# Fitting a nanobody to a mixed helical surface

A surface that mixes greasy and charged side chains poses a chemical problem: a binder must cover the nonpolar patches without stranding polar groups away from water. Our site, on carbamoylphosphate synthase large subunit from Solibacillus, is mostly helical and sets methionine, leucine and phenylalanine among aspartate, histidine and arginine. All structures and binding effects here are computed predictions, not measurements.

Target sequence: MPENGYDNYEVEAVLNTINRELAHKYIITELMIRTLERDRQHTEAFKMKDVMDKLFEQAIRKAKDELLALKNEMGKIGLRKQDEKKLDDTVTVYYFVQRGISDELRYMNYALRNHTMKEIERLLNIK

Starting nanobody (VHH): EVQLVESGGGLVQAGGSLRLSCVASGISIAGGFNAWYRQPPGNERDWVATIYLRLTFYADSVKGRFTVSRDNAKNTLYLQMNSLEPEDTATYYCWDSIAEIWGQGTLVTVSS

Modelled complex:
């Protein structure tokens, strides 16, 4: 724990709600990995397979490293994902618990897609 | 209903230009692979160009002459074809990786 104002901020965040920012980062990073793995399946469809496969391999490895760091950070505050449920074609809900406090994060599916694309672009260093 | 619809094909003289469009409906093409293929008369379907996010890739035969782009707001894939040659004559198809579907094709004829 930081020795200054962060102590007050961390306590206040725990008392009011789960760490929704950390939960959001976990959700998007996990989706990024799923999306990259799905898209890697199609790299064989064109003649630049070797270049694209190396690009995806490096991106997936980096994303998995980021996910492990997020899991460690979540563990320090007792945050974990319990479930996810696609309610329909437009909405997905993620369920989290932090030290006995339950919360849910609701997303429009287009927003999940947009966040995931932005994170993949960052990971691939695309401007 | 999920579909891709190509347009913009036609007859053009060698050295000319055409712009093909592929409008997607029922799905968003953002975030997946989109590609252009072409099938010359009596031949197999050949890869032309691919776009993934902002990365683009081209067959050697079209590099420097063709440009693939995507307008996510219009849910449309484009192929700008410059310096056309008679060997570019083909039916051009767009493809989407998320739905794994093809469009119906648009015919491009390049006369000498």
């Amino acid at each position: 724990m930081p020795e200054n104002g962060y102590d007050n901020y961390e306590v206040e965040a725990v008392l009011n709600t789960i760490n929704r920012e950390l939960a959001h980062k976990y959700i998007i990073t996990e989706l990024m990995i799923r999306t990259l793995e799905r898209d890697r399946q199609h790299t064989e469809a064109f003649k630049m397979k070797d270049v694209m496969d190396k690009l995806f391999e490096q991106a997936i490895r980096k994303a998995k490293d980021e996910l492990l760091a997020l899991k460690n950070e979540m563990g320090k505050i007792g945050l974990r994902k319990q479930d996810e449920k696609k309610l329909d074609d437009t909405v997905t809900v993620y369920y989290f618990v932090q030290r006995g406090i339950s919360d849910e994060l609701r997303y429009m599916n287009y927003a999940l897609r947009n966040h995931t694309m932005k994170e993949i672009e960052r990971l691939l260093n695309i401007k | 209903e999920v579909q891709l619809v190509e347009s913009g094909g036609g007859l053009v003289q060698a050295g000319g230009s055409l712009r093909l469009s592929c409008v997607a409906s029922g799905i968003s093409i953002a975030g997946g692979f989109n590609a252009w293929y072409r099938q010359p008369p009596g031949n197999e379907r050949d890869w032309v160009a691919t776009i993934y996010l902002r990365l683009t890739f081209y067959a050697d035969s079209v590099k420097g002459r063709f440009t693939v782009s995507r307008d996510n707001a219009k849910n449309t894939l484009y192929l700008q074809m410059n310096s056309l040659e008679p060997e570019d004559t083909a039916t051009y198809y767009c493809w989407d990786s998320i739905a794994e579907i093809w469009g119906q094709g648009t015919l491009v004829t390049v006369s000498s």

Numbering runs sequentially along each chain and follows no antibody scheme. Each mutant is built from, and compared with, the working design, meaning the best one so far.

## 1. Y52N/L53H/R54D

In the binder's CDR2 loop, Tyr52 hydrogen-bonds to target Asp39 and rests on Phe56. Leu53 meets target Ile120, Glu121 and Ile126, while Arg54 touches target Ile126 and hydrogen-bonds to the Lys127 backbone. The predicted effect of these edits is that binding gets much weaker, so they are dropped. No reliable pose emerges. Lost nonpolar surface is a plausible cause, but no single edit can be blamed.

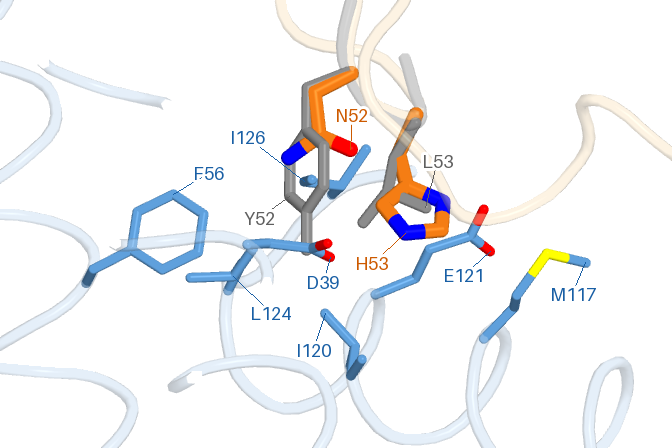
Y52N and L53H overlaid on the earlier pose near target Asp39, Phe56 and Ile120, with old side chains gray, new ones orange and target residues blue. These views use one predicted model apiece and draw its polar contacts as dashes; the discussion ignores those that don't recur across predictions.

## 2. F33Y/Y52E/L53M

Phe33, in CDR1, nestles among target Asp39, His42, Thr43, Phe46, Met52 and Phe56; binder Tyr52 and Leu53 sit as before. With these edits, the binder is predicted to hold far less tightly, and none is kept. Its placement is uncertain, though Glu52 would plausibly repel target Asp39.

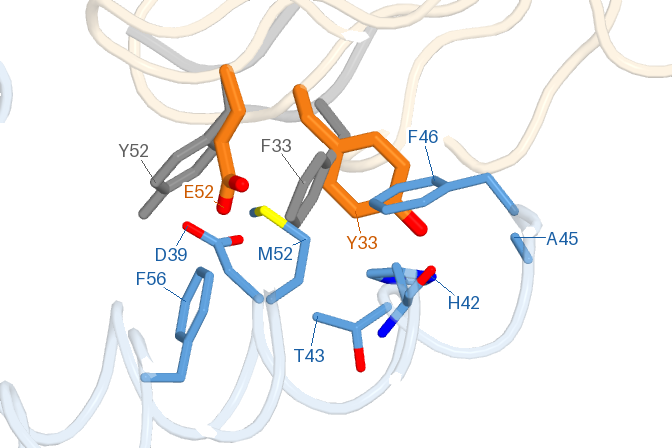
F33Y and Y52E overlaid on the earlier pose near target Asp39, His42 and Phe56.

## 3. L55I/I98D

Binder Leu55 (CDR2) lies against target Ile126, and Ile98 (CDR3) grazes target Arg38. This mutant is expected to be on par with the working design, which stays.

Ile55 keeps the old contact. Asp98 forms salt bridges with target Arg38 and Arg113 but sits near the like charge of Asp39. The backbones of binder Ser28 and Ala30 gain hydrogen bonds to target Arg113, while binder Tyr37 and Ser97 lose theirs to target Ala45 and His42. Gains and costs may cancel.

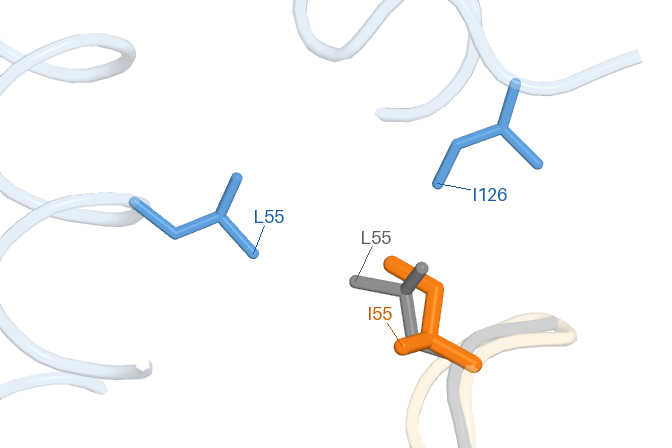
L55I beside the target's Leu55 and Ile126.

## 4. G31W/T50F/R54Y

Gly31 (CDR1) skims target Arg38, Asp39 and Met117, Thr50 (CDR2) touches target Phe46, and binder Arg54 holds the target's tail at Ile126 and Lys127. Checked in silico, this looks like a downgrade and is discarded. The model settles on no clear pose; the added rings may crowd the interface.

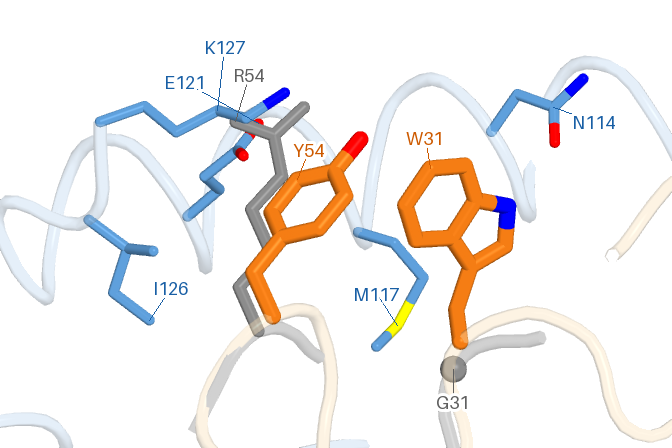
R54Y and G31W with target Met117, Glu121, Ile126 and Lys127.

## 5. E100H

Glu100, in CDR3, leans on target His42. The computed effect of E100H is that binding gets weaker, so glutamate stays. The new contacts cannot be trusted, but this lone edit suggests that the target histidine prefers a carboxylate neighbour to another imidazole.

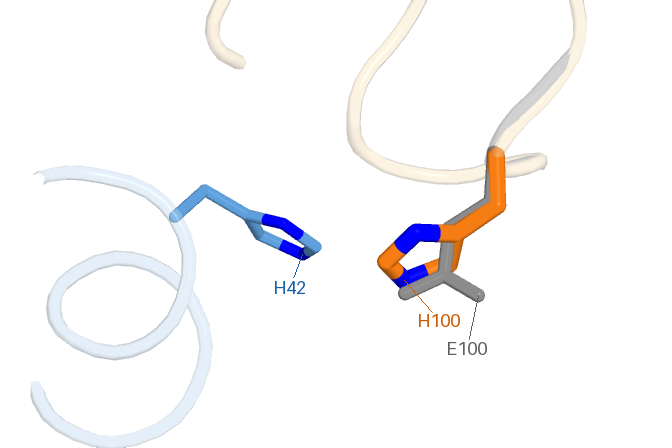
E100H overlaid on the earlier pose beside target His42.

## 6. I98V

Binder Ile98 only brushes target Arg38. With I98V, the modelled binder appears to hold just as tightly, and the working design is unchanged. Valine makes the same glancing contact, so the missing methyl group probably contributes little.

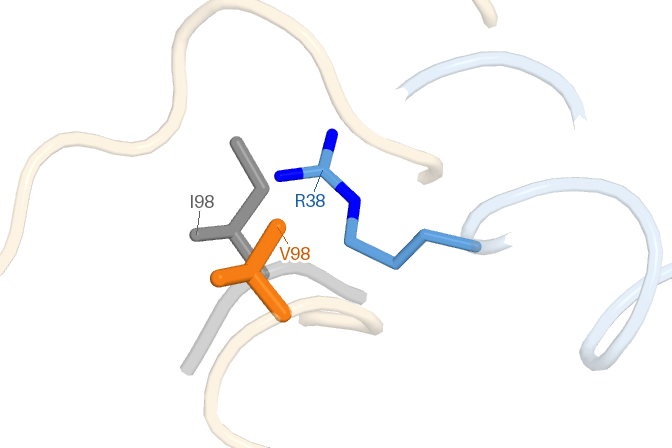
I98V beside target Arg38.

## 7. Y52R

Binder Tyr52 offers a hydrogen bond to target Asp39 and packing to Phe56. Y52R is predicted to give a poorer binder than the working design and is set aside. No dependable pose results. Arginine could in principle pair with the aspartate, but charge seemingly cannot replace a rigid ring bearing a hydroxyl.

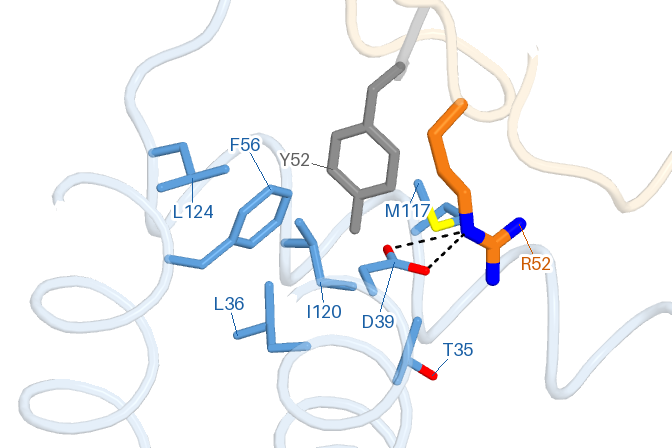
Y52R among target Leu36, Asp39, Phe56 and Leu124.

## 8. L53W

Binder Leu53 contacts target Ile120, Glu121 and Ile126. Checked in silico, L53W looks like an upgrade, and it enters the working design. Trp53 lies against target Met117 and Ile120, shifting the contact along the helix. Its broad ring may cover these nonpolar side chains better.

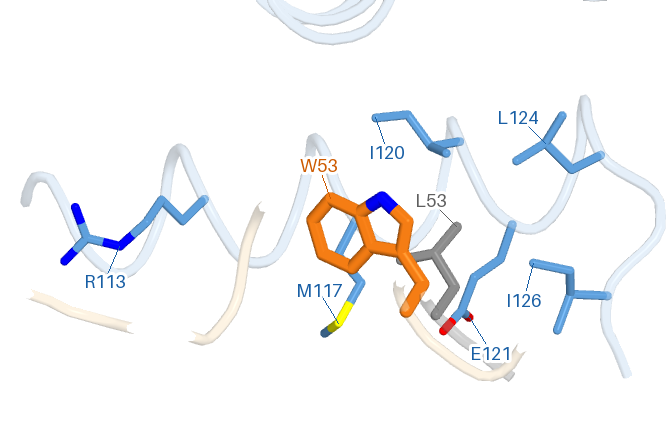
L53W with target Met117, Ile120, Glu121 and Ile126.

## 9. S97E/E100I

In CDR3, Ser97 and Glu100 both touch target His42, with Ser97 adding a backbone hydrogen bond. The predicted effect of this pair is that binding gets much weaker, and neither edit is kept. The complex is poorly defined. Apparently a carboxylate at binder position 97 does not make up for disturbing both partners of the histidine.

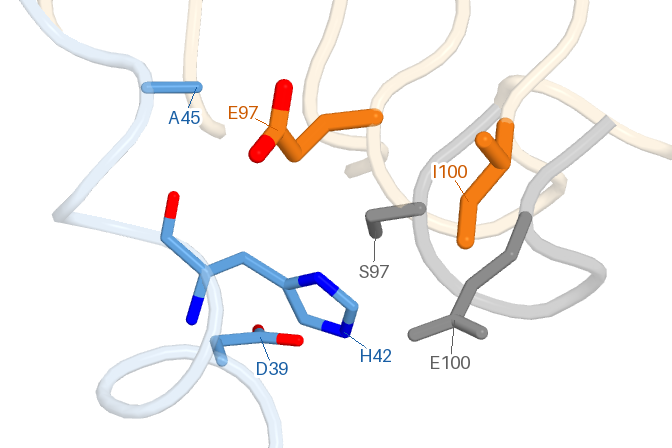
S97E and E100I near target Asp39, His42 and Ala45.

## 10. S97N/I98W/E100F

Binder Ser97 and Glu100 again start at target His42, and Ile98 now rests on target Arg38. With these edits, the binder is expected to hold less tightly, so they are dropped. No convincing pose is found. Bulky aromatics may be a poor match for this polar patch.

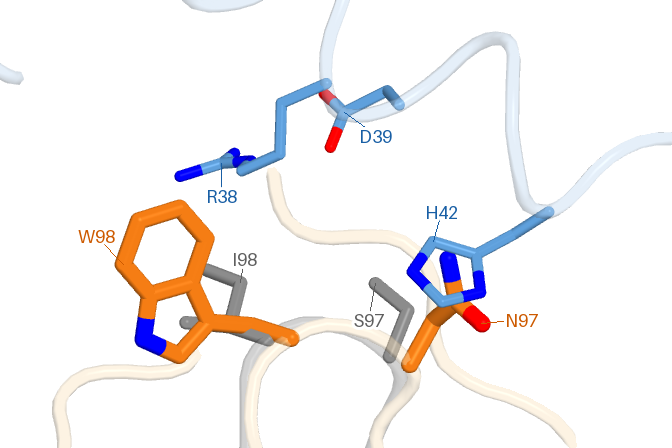
I98W and S97N overlaid on the earlier pose near target Arg38, Asp39 and His42.

## 11. W53A/F57W/S97Q

Binder Trp53 covers target Met117 and Ile120, Phe57 (CDR2) meets target Met48 and Met52, and Ser97 engages target His42. The mutant is modelled as a poorer binder than the working design, which stands. Its contacts are unresolved. Alanine would give up most of tryptophan's packing, though the other edits may also matter.

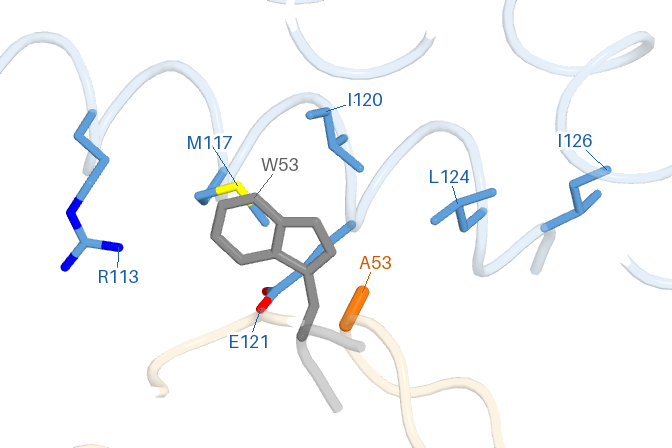
W53A near target Met117, Ile120 and Glu121.

## 12. Y52L/I98N

Binder Tyr52 now touches target Leu124 as well as Asp39 and Phe56, and Ile98 lies along target Arg38. In silico, this looks like a large downgrade and goes no further. The binder cannot be placed reliably. Leucine is nonpolar but lacks both ring and hydroxyl, a plausible cost that we cannot separate from I98N.

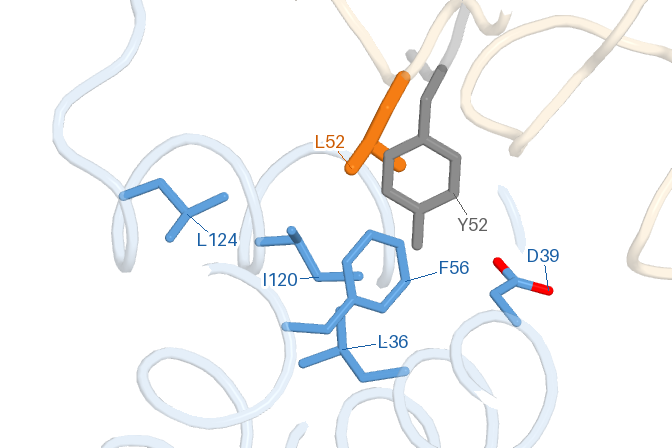
Y52L among target Asp39, Phe56 and Leu124.

## 13. S28Q/L55A

Ser28 (CDR1) just reaches target Arg113, while binder Leu55 sits on target Ile126. The expected effect is that binding gets weaker, so both edits are rejected. Gln28 remains marginal, Ala55 scarcely reaches its partner, and framework Trp47 loses contact with target Lys47. Shortening the leucine is the more obvious suspect.

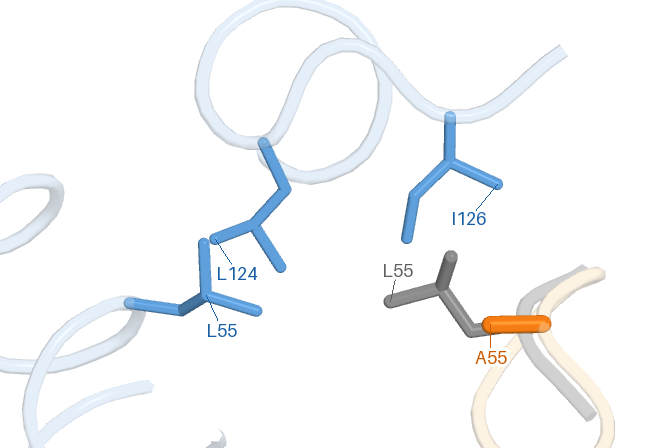
L55A beside the target's Leu55, Leu124 and Ile126.

## 14. S28T/A30Y

In CDR1, Ser28 grazes target Arg113 and Ala30 grazes target Met117. With S28T/A30Y, the modelled binder appears to hold more tightly, and both edits carry forward. Thr28 still only brushes target Arg113, and Tyr30 lightly touches target Arg113, Asn114 and Met117. Such faint contacts do not explain the gain.

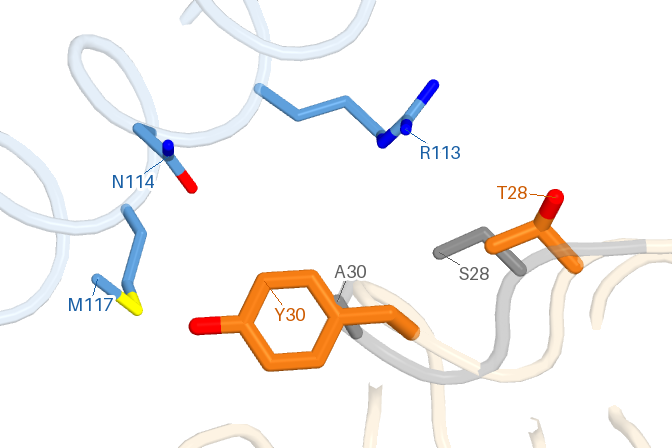
A30Y and S28T with target Arg113, Asn114 and Met117.

## 15. Y30T/F33D

Binder Tyr30 skims the target helix around Met117, while Phe33 fills the patch around target Asp39, His42 and Phe56. This is predicted to be a far poorer binder than the working design and is discarded. No clear pose forms. Asp33 would put a negative charge beside target Asp39 in partly greasy surroundings, probably the larger penalty.

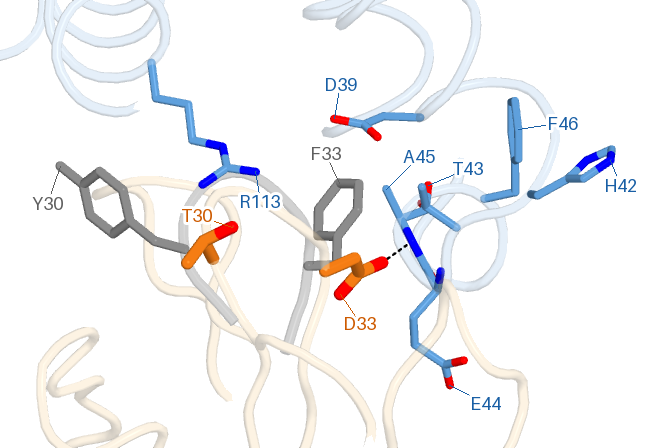
F33D and Y30T with target Asp39, His42, Phe46 and Arg113.

## 16. G31P/F33I/Y52R

The backbone of binder Gly31 now hydrogen-bonds to target Arg38, and binder Phe33 and Tyr52 share target Asp39 and Phe56. Checked in silico, the trio looks like a severe downgrade and is dropped. The geometry is uncertain. Y52R already fares poorly alone, and removing another ring while constraining the backbone with proline may compound the damage.

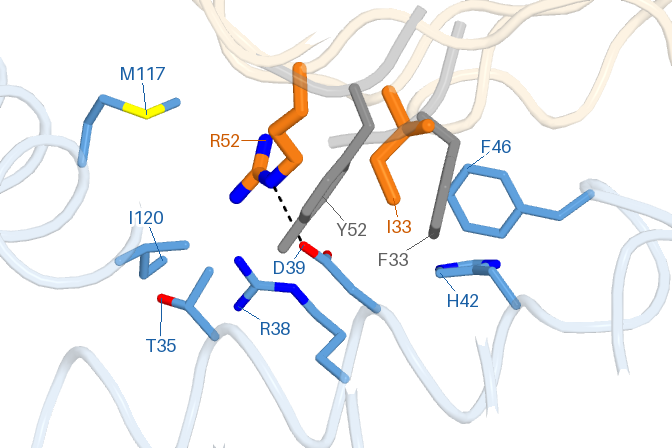
F33I and Y52R near target Arg38, Asp39, His42 and Phe46.

## 17. T50V/W53V/I98V

Binder Thr50 touches target Phe46, Trp53 covers target Met117 and Ile120, and Ile98 rests on target Arg38. The predicted effect of the three valines is that binding gets stronger, and all join the working design.

Val50 has no steady target partner, Val53 meets target Met117 and Glu121, and Val98 grazes target Arg38. Binder Tyr52 gains contact with target Met117, and Arg54 recovers its packing against target Ile126 and its hydrogen bond to the Lys127 backbone. A compact residue 53 may let CDR2 settle closer, but no edit can take sole credit.

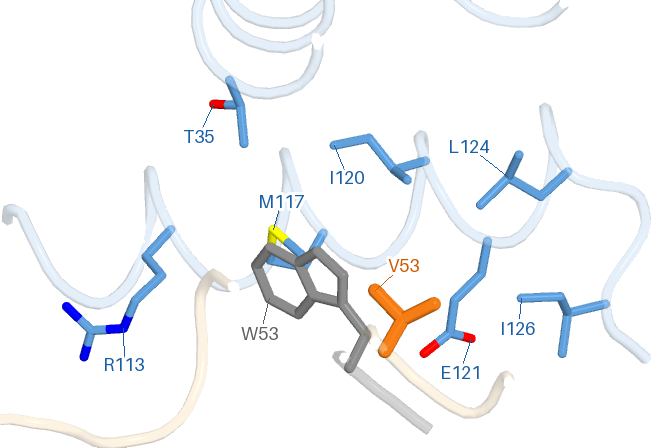
W53V with target Met117, Ile120, Glu121 and Ile126.

## 18. G31A

Binder Gly31 hydrogen-bonds through its backbone to target Arg38. With G31A, the binder is predicted to hold just as tightly, so glycine stays. Alanine preserves that bond and adds contact with target Arg113. There seems to be room for a methyl group, but little reward.

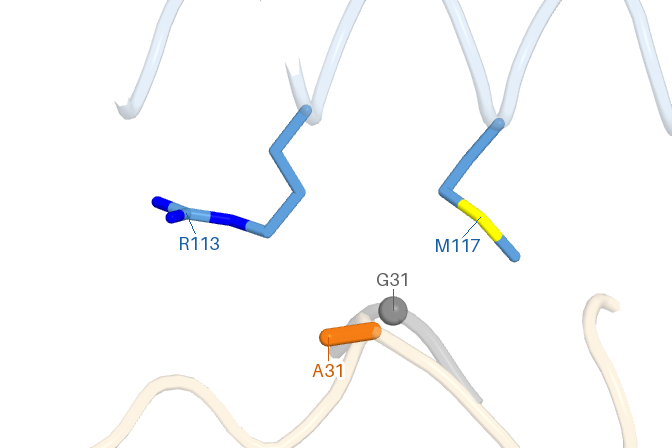
G31A beside target Arg113 and Met117.

## 19. Y30S/F33L/L55I

Binder Tyr30 now rests on target Met117, Phe33 on target Asp39, His42, Thr43 and Phe56, and binder Leu55 on target Ile126. The mutant is expected to be a poorer binder than the working design and is not adopted.

Ser30 hardly reaches target Met117, and Leu33 retains only target His42. Ile55 extends to the target's Leu55 and Leu124, and binder Tyr52 picks up target Leu36, but these gains probably fail to repay the lost aromatic packing.

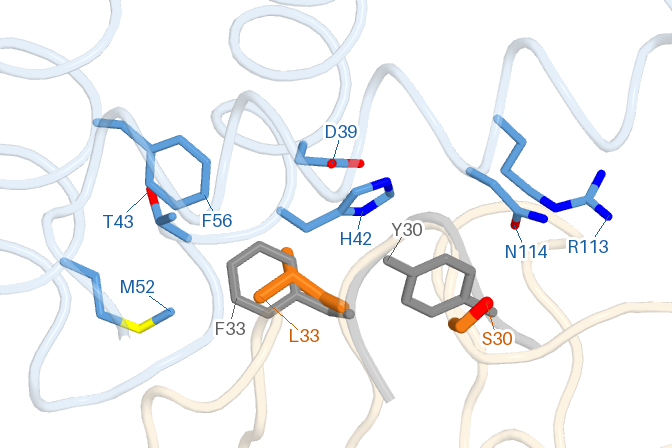
F33L and Y30S with target Asp39, His42, Phe56 and Arg113.

## The resulting design

Mutant 17 is the best overall, carrying S28T/A30Y/T50V/L53V/I98V relative to the start. It is predicted to bind far better than the starting nanobody, although confidence in its modelled interface is only moderate.

Final sequence: EVQLVESGGGLVQAGGSLRLSCVASGITIYGGFNAWYRQPPGNERDWVAVIYVRLTFYADSVKGRFTVSRDNAKNTLYLQMNSLEPEDTATYYCWDSVAEIWGQGTLVTVSS

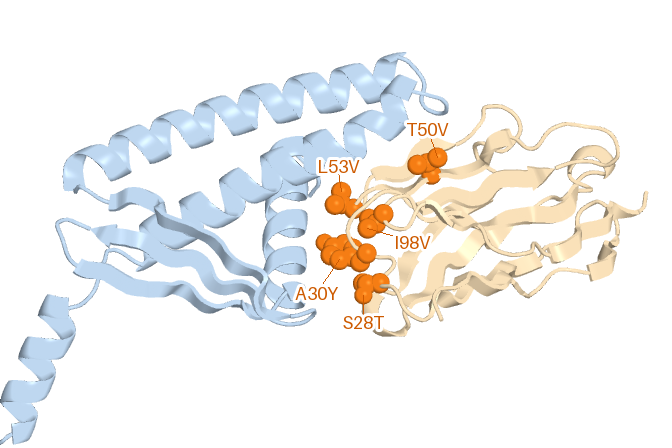
The whole final complex, with the target pale blue, the binder pale orange and side chains that differ from the start as orange spheres.

## What this target wants

The predictions favor an aromatic core of binder Phe33 and Tyr52 against target Asp39 and Phe56, with the tyrosine hydrogen-bonding to the aspartate. Every mutant that replaces either fares worse, though only Y52R is tested alone.

Around that core, they favor nonpolar contact with the target's last helix and tail. Binder position 53 accepts tryptophan or, alongside other edits, valine; both reach target Met117, so placement may matter more than size. Binder Thr28 and Tyr30 help as a pair and end up against target Arg113 and Met117. Binder position 55 seems to need leucine or isoleucine to cover target Ile126. In the final model, binder Arg54 both holds the target's Lys127 backbone and forms a salt bridge with Glu121.

At target His42, the predictions favor keeping binder Ser97 and the acidic Glu100. Binder Trp95 also packs there and Phe57 covers target Met52, but neither is tested alone. Binder position 31 tolerates glycine or alanine, and position 98 is fairly permissive.

The changes to avoid, on these predictions, are charged or aliphatic replacements for the core rings, trimming CDR2's nonpolar side chains to alanine, and adding several bulky rings at once. Extra contacts, even salt bridges, do not by themselves ensure better predicted binding.